User: A tryptophan sits in a helix at this site, with leucines and acidic residues nearby. The target is a DUF1871 domain-containing protein from an unclassified Geomicrobium, possibly just one domain of it.

Target: MTQTIEIAVKKIIDEWDPQLLLLGGAPLDEYDVEIKQIIVQLEKTSDANHLANRIKQIFDESFSDDHDWNACVRVAHIIWQERSSNH

Starting nanobody: QVQLVESGGGLVQPGGSLRLSCAASGFTLSSYVMGWFRQDPGKEREFVAALSSNGRSTAYADSVKGRFTISRDNAKNTLYLQMNNPKPEDTAVYYCARLGPDSVGARVSDFKYWGQGTQVTVSS

Modelled complex:
Amino acid sequence: MTQTIEIAVKKIIDEWDPQLLLLGGAPLDEYDVEIKQIIVQLEKTSDANHLANRIKQIFDESFSDDHDWNACVRVAHIIWQERSSNH
Amino acid sequence: QVQLVESGGGLVQPGGSLRLSCAASGFTLSSYVMGWFRQDPGKEREFVAALSSNGRSTAYADSVKGRFTISRDNAKNTLYLQMNNPKPEDTAVYYCARLGPDSVGARVSDFKYWGQGTQVTVSS
Repeated sequence: MTQTIEIAVKKIIDEWDPQLLLLGGAPLDEYDVEIKQIIVQLEKTSDANHLANRIKQIFDESFSDDHDWNACVRVAHIIWQERSSNH
Repeated sequence: QVQLVESGGGLVQPGGSLRLSCAASGFTLSSYVMGWFRQDPGKEREFVAALSSNGRSTAYADSVKGRFTISRDNAKNTLYLQMNNPKPEDTAVYYCARLGPDSVGARVSDFKYWGQGTQVTVSS
């Protein structure tokens, strides 16, 4: 169960690639620190928009950037749907 | 209507320089991830460069790193590719592309809008 959600979150975040790092040839584990943090927050959030806020905070802090809110919402909704589907 | 029009292609000598332009209309260029791609006859389109919507992140194919630079001018709604020190293997049709509106990702397959292309020929 936890392993299945970890795989799903990793796929979603790596495909999102908001820093274009994977597109530019960075190692496949580039976002794994942020992915781990998202999984911890997923257990603490009550809805997809709350998760979107946590994703934005994690990525803005990790990369000293201002990630697009609407993109974070889209990513969060997909993750939230995968959480439900994996149960 | 989303439109992308490339210009600035032509013949260039090895070691010279050329700047490609992509005039965007029907959308605000800085709201989307934008990219440059190229294609030889009979081959698939090859990734060249990409620029994030906020302009802080860039990506380049290994074959062009240190030689090509992606940039934009938001006031002109125009994307650029500066091609320095071109080589004969850079000869191709160059395309400007925009990420699809519902794309979550920035993979090559997520680019849904394309210009008609501009030919770049690097003499041998």

How do they meet?

Advisor: Every structure and binding effect here is computed, not measured. Numbering is sequential along each chain, and edits are always in the nanobody. Its CDR2 faces target Q19, L23 and D65, its CDR3 meets target E15 and I78, and its framework reaches target L23 and G24. Each step is built on and compared with the current lead.

User: What happens with R56Y and S103K?

Advisor: R56 forms a salt bridge with target D65 and a hydrogen bond to the target's S64 backbone, while S103 grazes target R74. Predicted affinity falls sharply, and no reliable pose emerges. Losing the bridge or adding bulk could be responsible, but the edits cannot be separated.

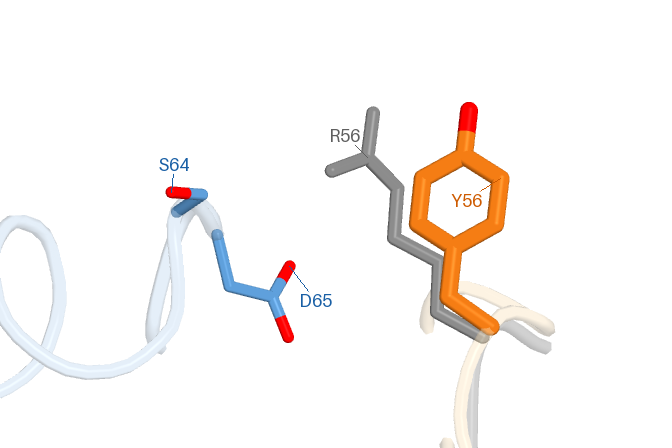
R56Y beside target S64 and D65, with the old side chain gray, the new one orange and target residues blue. Each close-up shows one of several predicted models, with close polar atoms joined by dashes; the text goes by what most predictions agree on, which may be fewer bonds.

User: And R56S with V104I?

Advisor: R56 has those same contacts, and V104 rests against target I78. The pair comes out ahead in the prediction and becomes the current lead. S56 hydrogen-bonds to target D65, I104 reaches target E15 as well as I78, and nanobody N54 gains a hydrogen bond to the target's D66 backbone. The salt bridge appears dispensable, at least alongside the larger isoleucine.

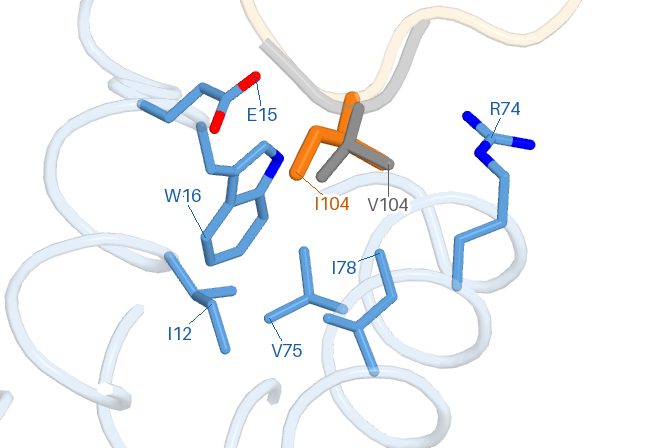
V104I among target E15, W16, R74 and I78.

User: What about S57A, G105S and A106G?

Advisor: S57 hydrogen-bonds to target Q19; G105 and A106 brush target E15 and W16, with A106 also near L20 and L23. The modelled interface deteriorates. A57 lies against target Q19 and L20, and S105 bonds to the target's E15 backbone, but G106 loses touch with L20 and nanobody I104 leaves I78. Poorer CDR3 packing may outweigh the new bond.

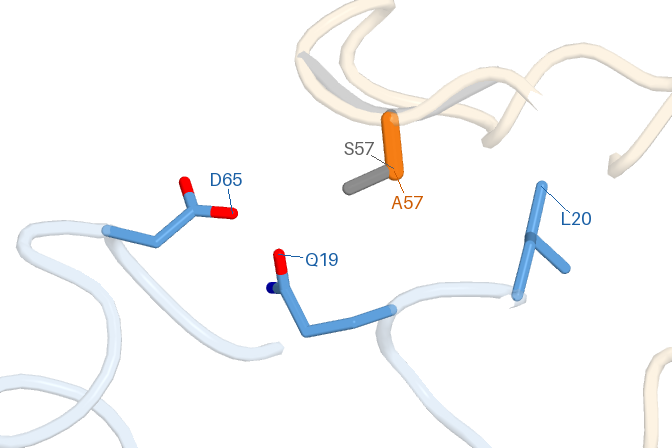
S57A near target Q19, L20 and D65.

User: How do A59M and R107K fare?

Advisor: A59 nestles against target L20 and L23, and R107 lies along target E15. The combination is predicted to be severely damaging, with no dependable pose. Methionine may be too long for that spot, though neither edit is isolated.

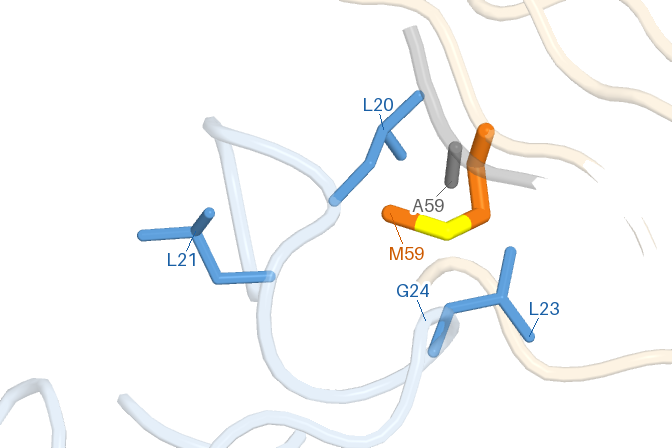
A59M beside target L20, L21, L23 and G24.

User: Suppose we make S52G and I104V?

Advisor: S52 skims target L20, and I104 contacts target E15 and I78. This comes out far behind in the prediction, and the nanobody cannot be placed with confidence. Valine was workable in the starting design, so added CDR2 flexibility from glycine may contribute.

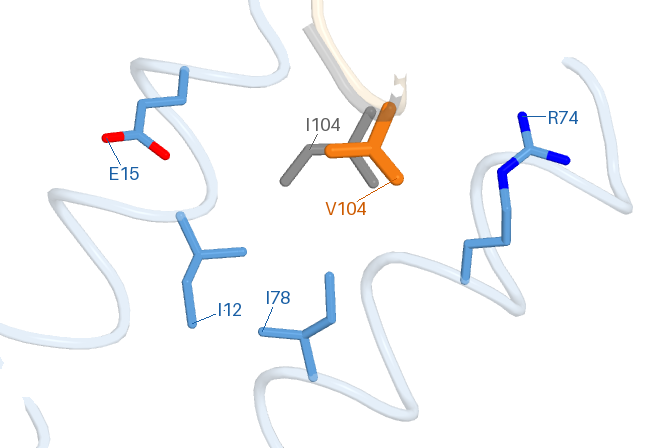
I104V near target I12, E15, R74 and I78.

User: What do V33T and N54H do?

Advisor: V33 lightly touches target L20, while N54 hydrogen-bonds to target D65 and the D66 backbone. Predicted affinity falls. T33 stays marginal, nanobody S52 settles against L20, and H54 keeps a bond to D65 but not to D66. That missing backbone bond is a plausible cost.

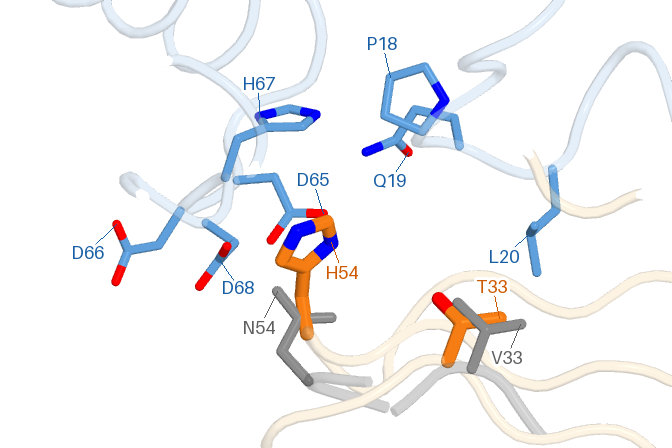
N54H and V33T with target Q19, L20, D65 and D66.

User: And S57A with V108E?

Advisor: S57 has its hydrogen bond to target Q19, and V108 has no consistent target contact. The step is predicted to be advantageous, and both edits join the current lead. A57 still leans on Q19 without the bond, while E108 just reaches target L23. These contacts do not explain the gain.

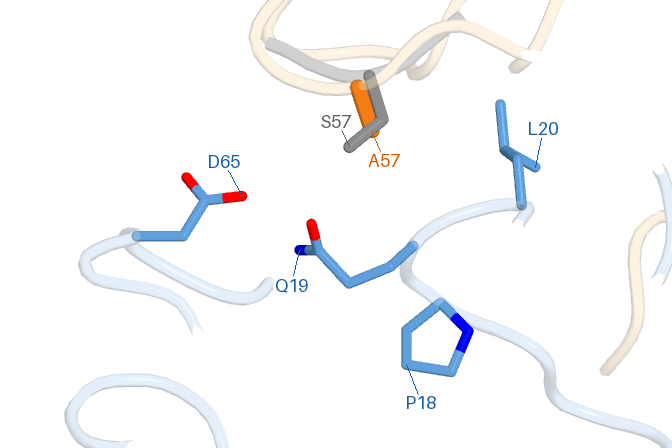
S57A with target P18, Q19, L20 and D65.

User: What about S52D, S56D and I104F?

Advisor: S52 skims target L20, S56 bonds to target D65, and I104 sits against target E15 and I78. The modelled interface deteriorates badly. F104 finds target W16, V75 and I78, but both new aspartates land close to D65. Repulsion between like charges is the likely problem, leaving phenylalanine's own effect unknown.

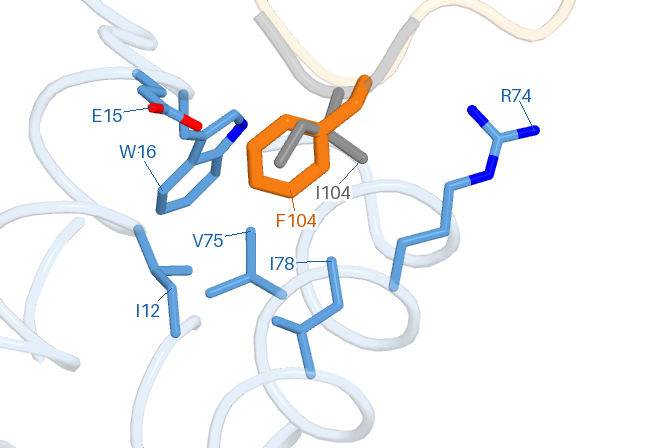
I104F among target W16, V75 and I78.

User: How about A50G, S56M and R107Y?

Advisor: A50 grazes target L20 and L23, S56 bonds to target D65, and R107 makes a salt bridge with target E15. Predicted affinity falls steeply, leaving no trustworthy pose. The edits remove a methyl group, a hydroxyl and a positive charge, and any of these losses could matter.

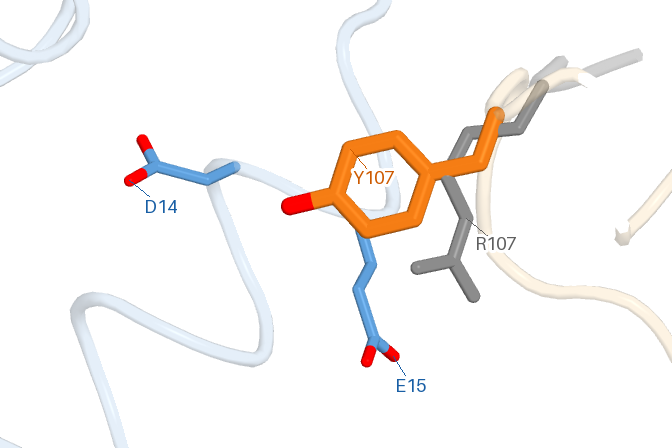
R107Y beside target D14 and E15.

User: What does A106V do alone?

Advisor: A106 makes only glancing contact with target E15, W16, L20 and L23. Predicted affinity rises, and valine enters the current lead. V106 presses against target D17, L20 and L23. Its branched, nonpolar side chain probably fills space beside the leucines that alanine leaves open.

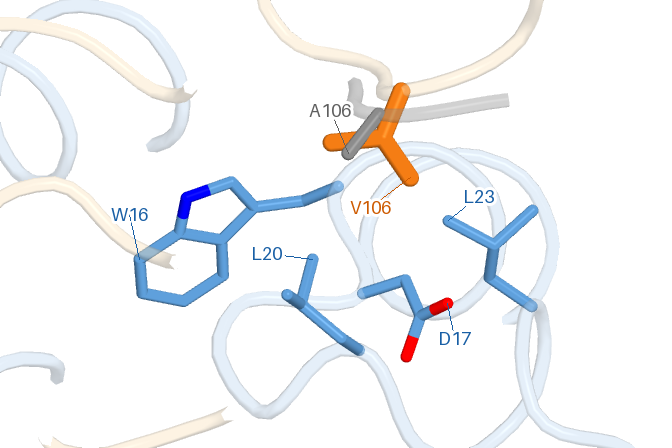
A106V among target W16, D17, L20 and L23.

User: And S103K alone?

Advisor: S103 is at the fringe of target R74. The edit comes out behind in the prediction. K103 makes the same faint contact, so the contacts offer little explanation, though a positive charge near arginine may be unfavorable.

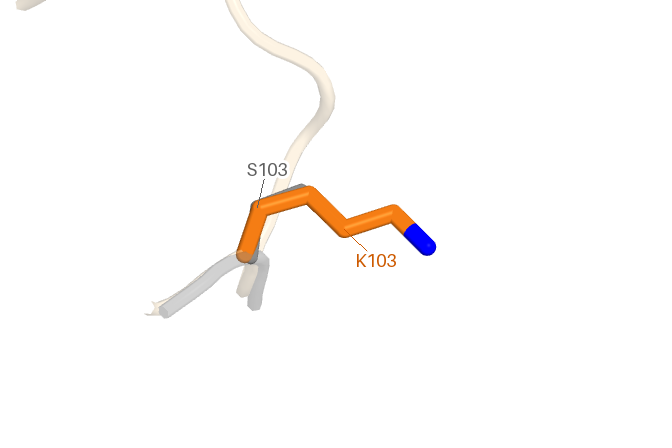
S103K, with no target residue close enough to be drawn.

User: What follows from D102Y and V106G?

Advisor: D102 brushes target R74, and V106 fits against target D17, L20 and L23. Together the edits are predicted to be very damaging. Y102 has no lasting contact, and G106 only skims target E15 and L23. Nanobody I104 loses target R74, and R107 loses its bridge to E15, although nanobody D110 also moves clear of that like charge. Glycine probably leaves the leucines uncovered, but tyrosine may share the blame.

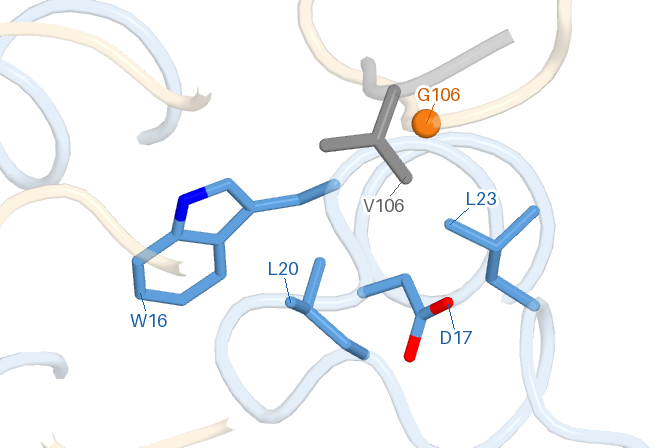
V106G near target W16, D17, L20 and L23.

User: What about A50V, P101D and R107K?

Advisor: A50 grazes target L20 and L23, P101 grazes target R74, and R107 lies along target E15 in a salt bridge. The modelled interface improves, and all three pass into the current lead. V50 now rests firmly on both leucines, D101 stays peripheral, and K107 keeps the bridge, while nanobody V106 gives up target D17. Fuller leucine coverage is a plausible reason, though no edit is isolated. Lysine's acceptance here also points to A59M as the earlier trouble.

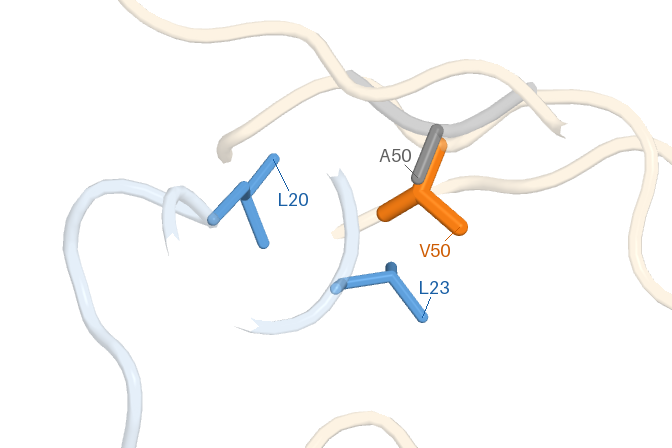
A50V against target L20 and L23.

User: How does N54F fare?

Advisor: N54 hydrogen-bonds to target D65 and the D66 backbone. Predicted affinity falls. F54 lies against target H67 and makes neither bond. As with histidine, a ring seems a poor substitute for asparagine's compact amide.

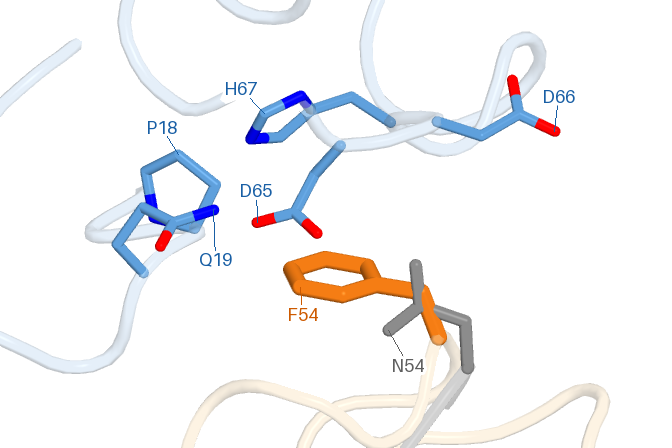
N54F near target D65, D66 and H67.

User: And A57L with A59K?

Advisor: A57 sits against target Q19 and L20, and A59 against target L23. The pair comes out far behind in the prediction, without a credible pose. Both alanines already touch the target, so longer side chains may not fit.

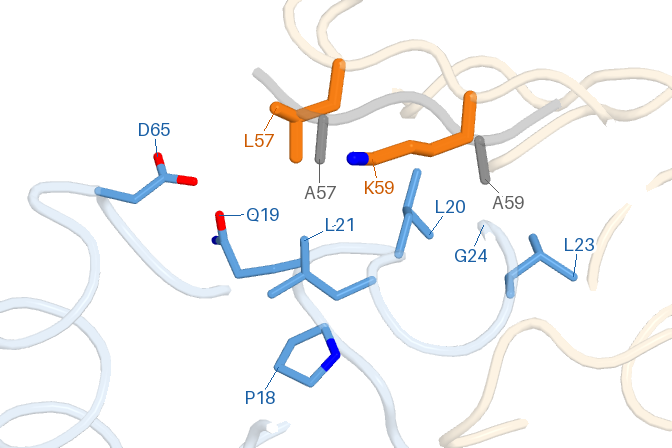
A59K and A57L with target Q19, L20, L23 and G24.

User: What about S56G, A57V and K112D?

Advisor: S56 bonds to target D65, A57 contacts target Q19 and L20, and K112 has no regular partner. Predicted affinity falls heavily, and the pose becomes uncertain. The lost hydroxyl or crowding at position 57 could explain it, though the charge reversal cannot be excluded.

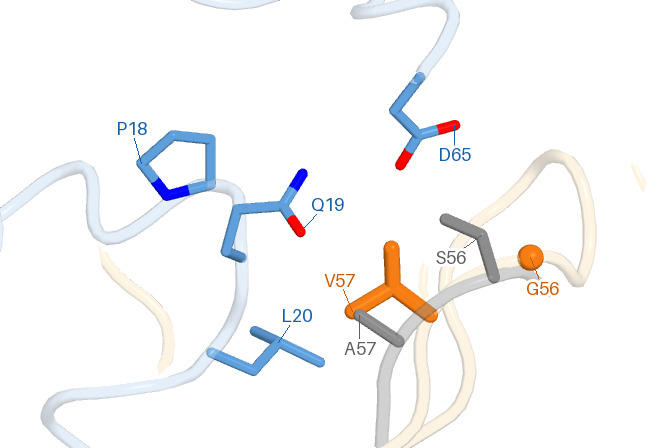
A57V and S56G with target P18, Q19, L20 and D65.

User: Which design is best overall, and what does this target want?

Advisor: The best carries A50V, R56S, S57A, P101D, V104I, A106V, R107K and V108E. It comes out far ahead of the start in the prediction, with a confidently modelled interface.

Final nanobody: QVQLVESGGGLVQPGGSLRLSCAASGFTLSSYVMGWFRQDPGKEREFVAVLSSNGSATAYADSVKGRFTISRDNAKNTLYLQMNNPKPEDTAVYYCARLGDDSIGVKESDFKYWGQGTQVTVSS

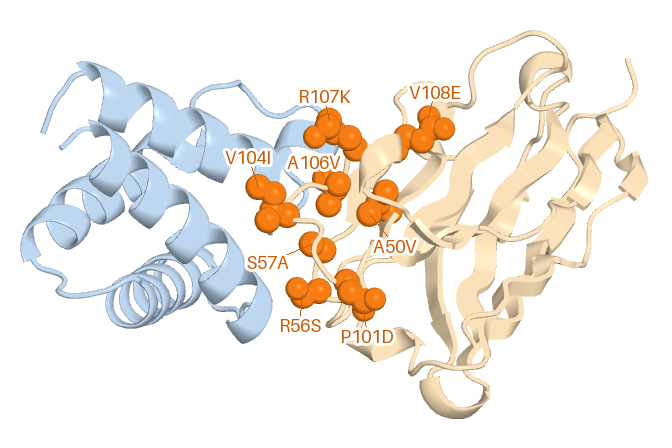
The final complex, with the target pale blue, the nanobody pale orange and side chains that differ from the start as orange spheres.

The predictions favor covering target L20 and L23 with modest nonpolar side chains: valine at nanobody 106, the clearest single gain, and at 50, supported by F47 and alanines at 57 and 59. Nanobody I104 suits target I78 and the aliphatic stretch of R74.

Around that core, they favor small hydrogen-bond donors, nanobody N54 and S56, facing target D65 and the D66 backbone, and a positive side chain at 107 for target E15. Nanobody K65 bonds to the target's G24 backbone, while nanobody D110 remains near E15, a possible repulsion.

They disfavor phenylalanine at nanobody 54 and lysine at 103. On the weaker evidence of combined edits, they also argue against histidine at 54, acids near target D65, larger residues at 57 or 59, and glycine replacing side chains that face the leucines.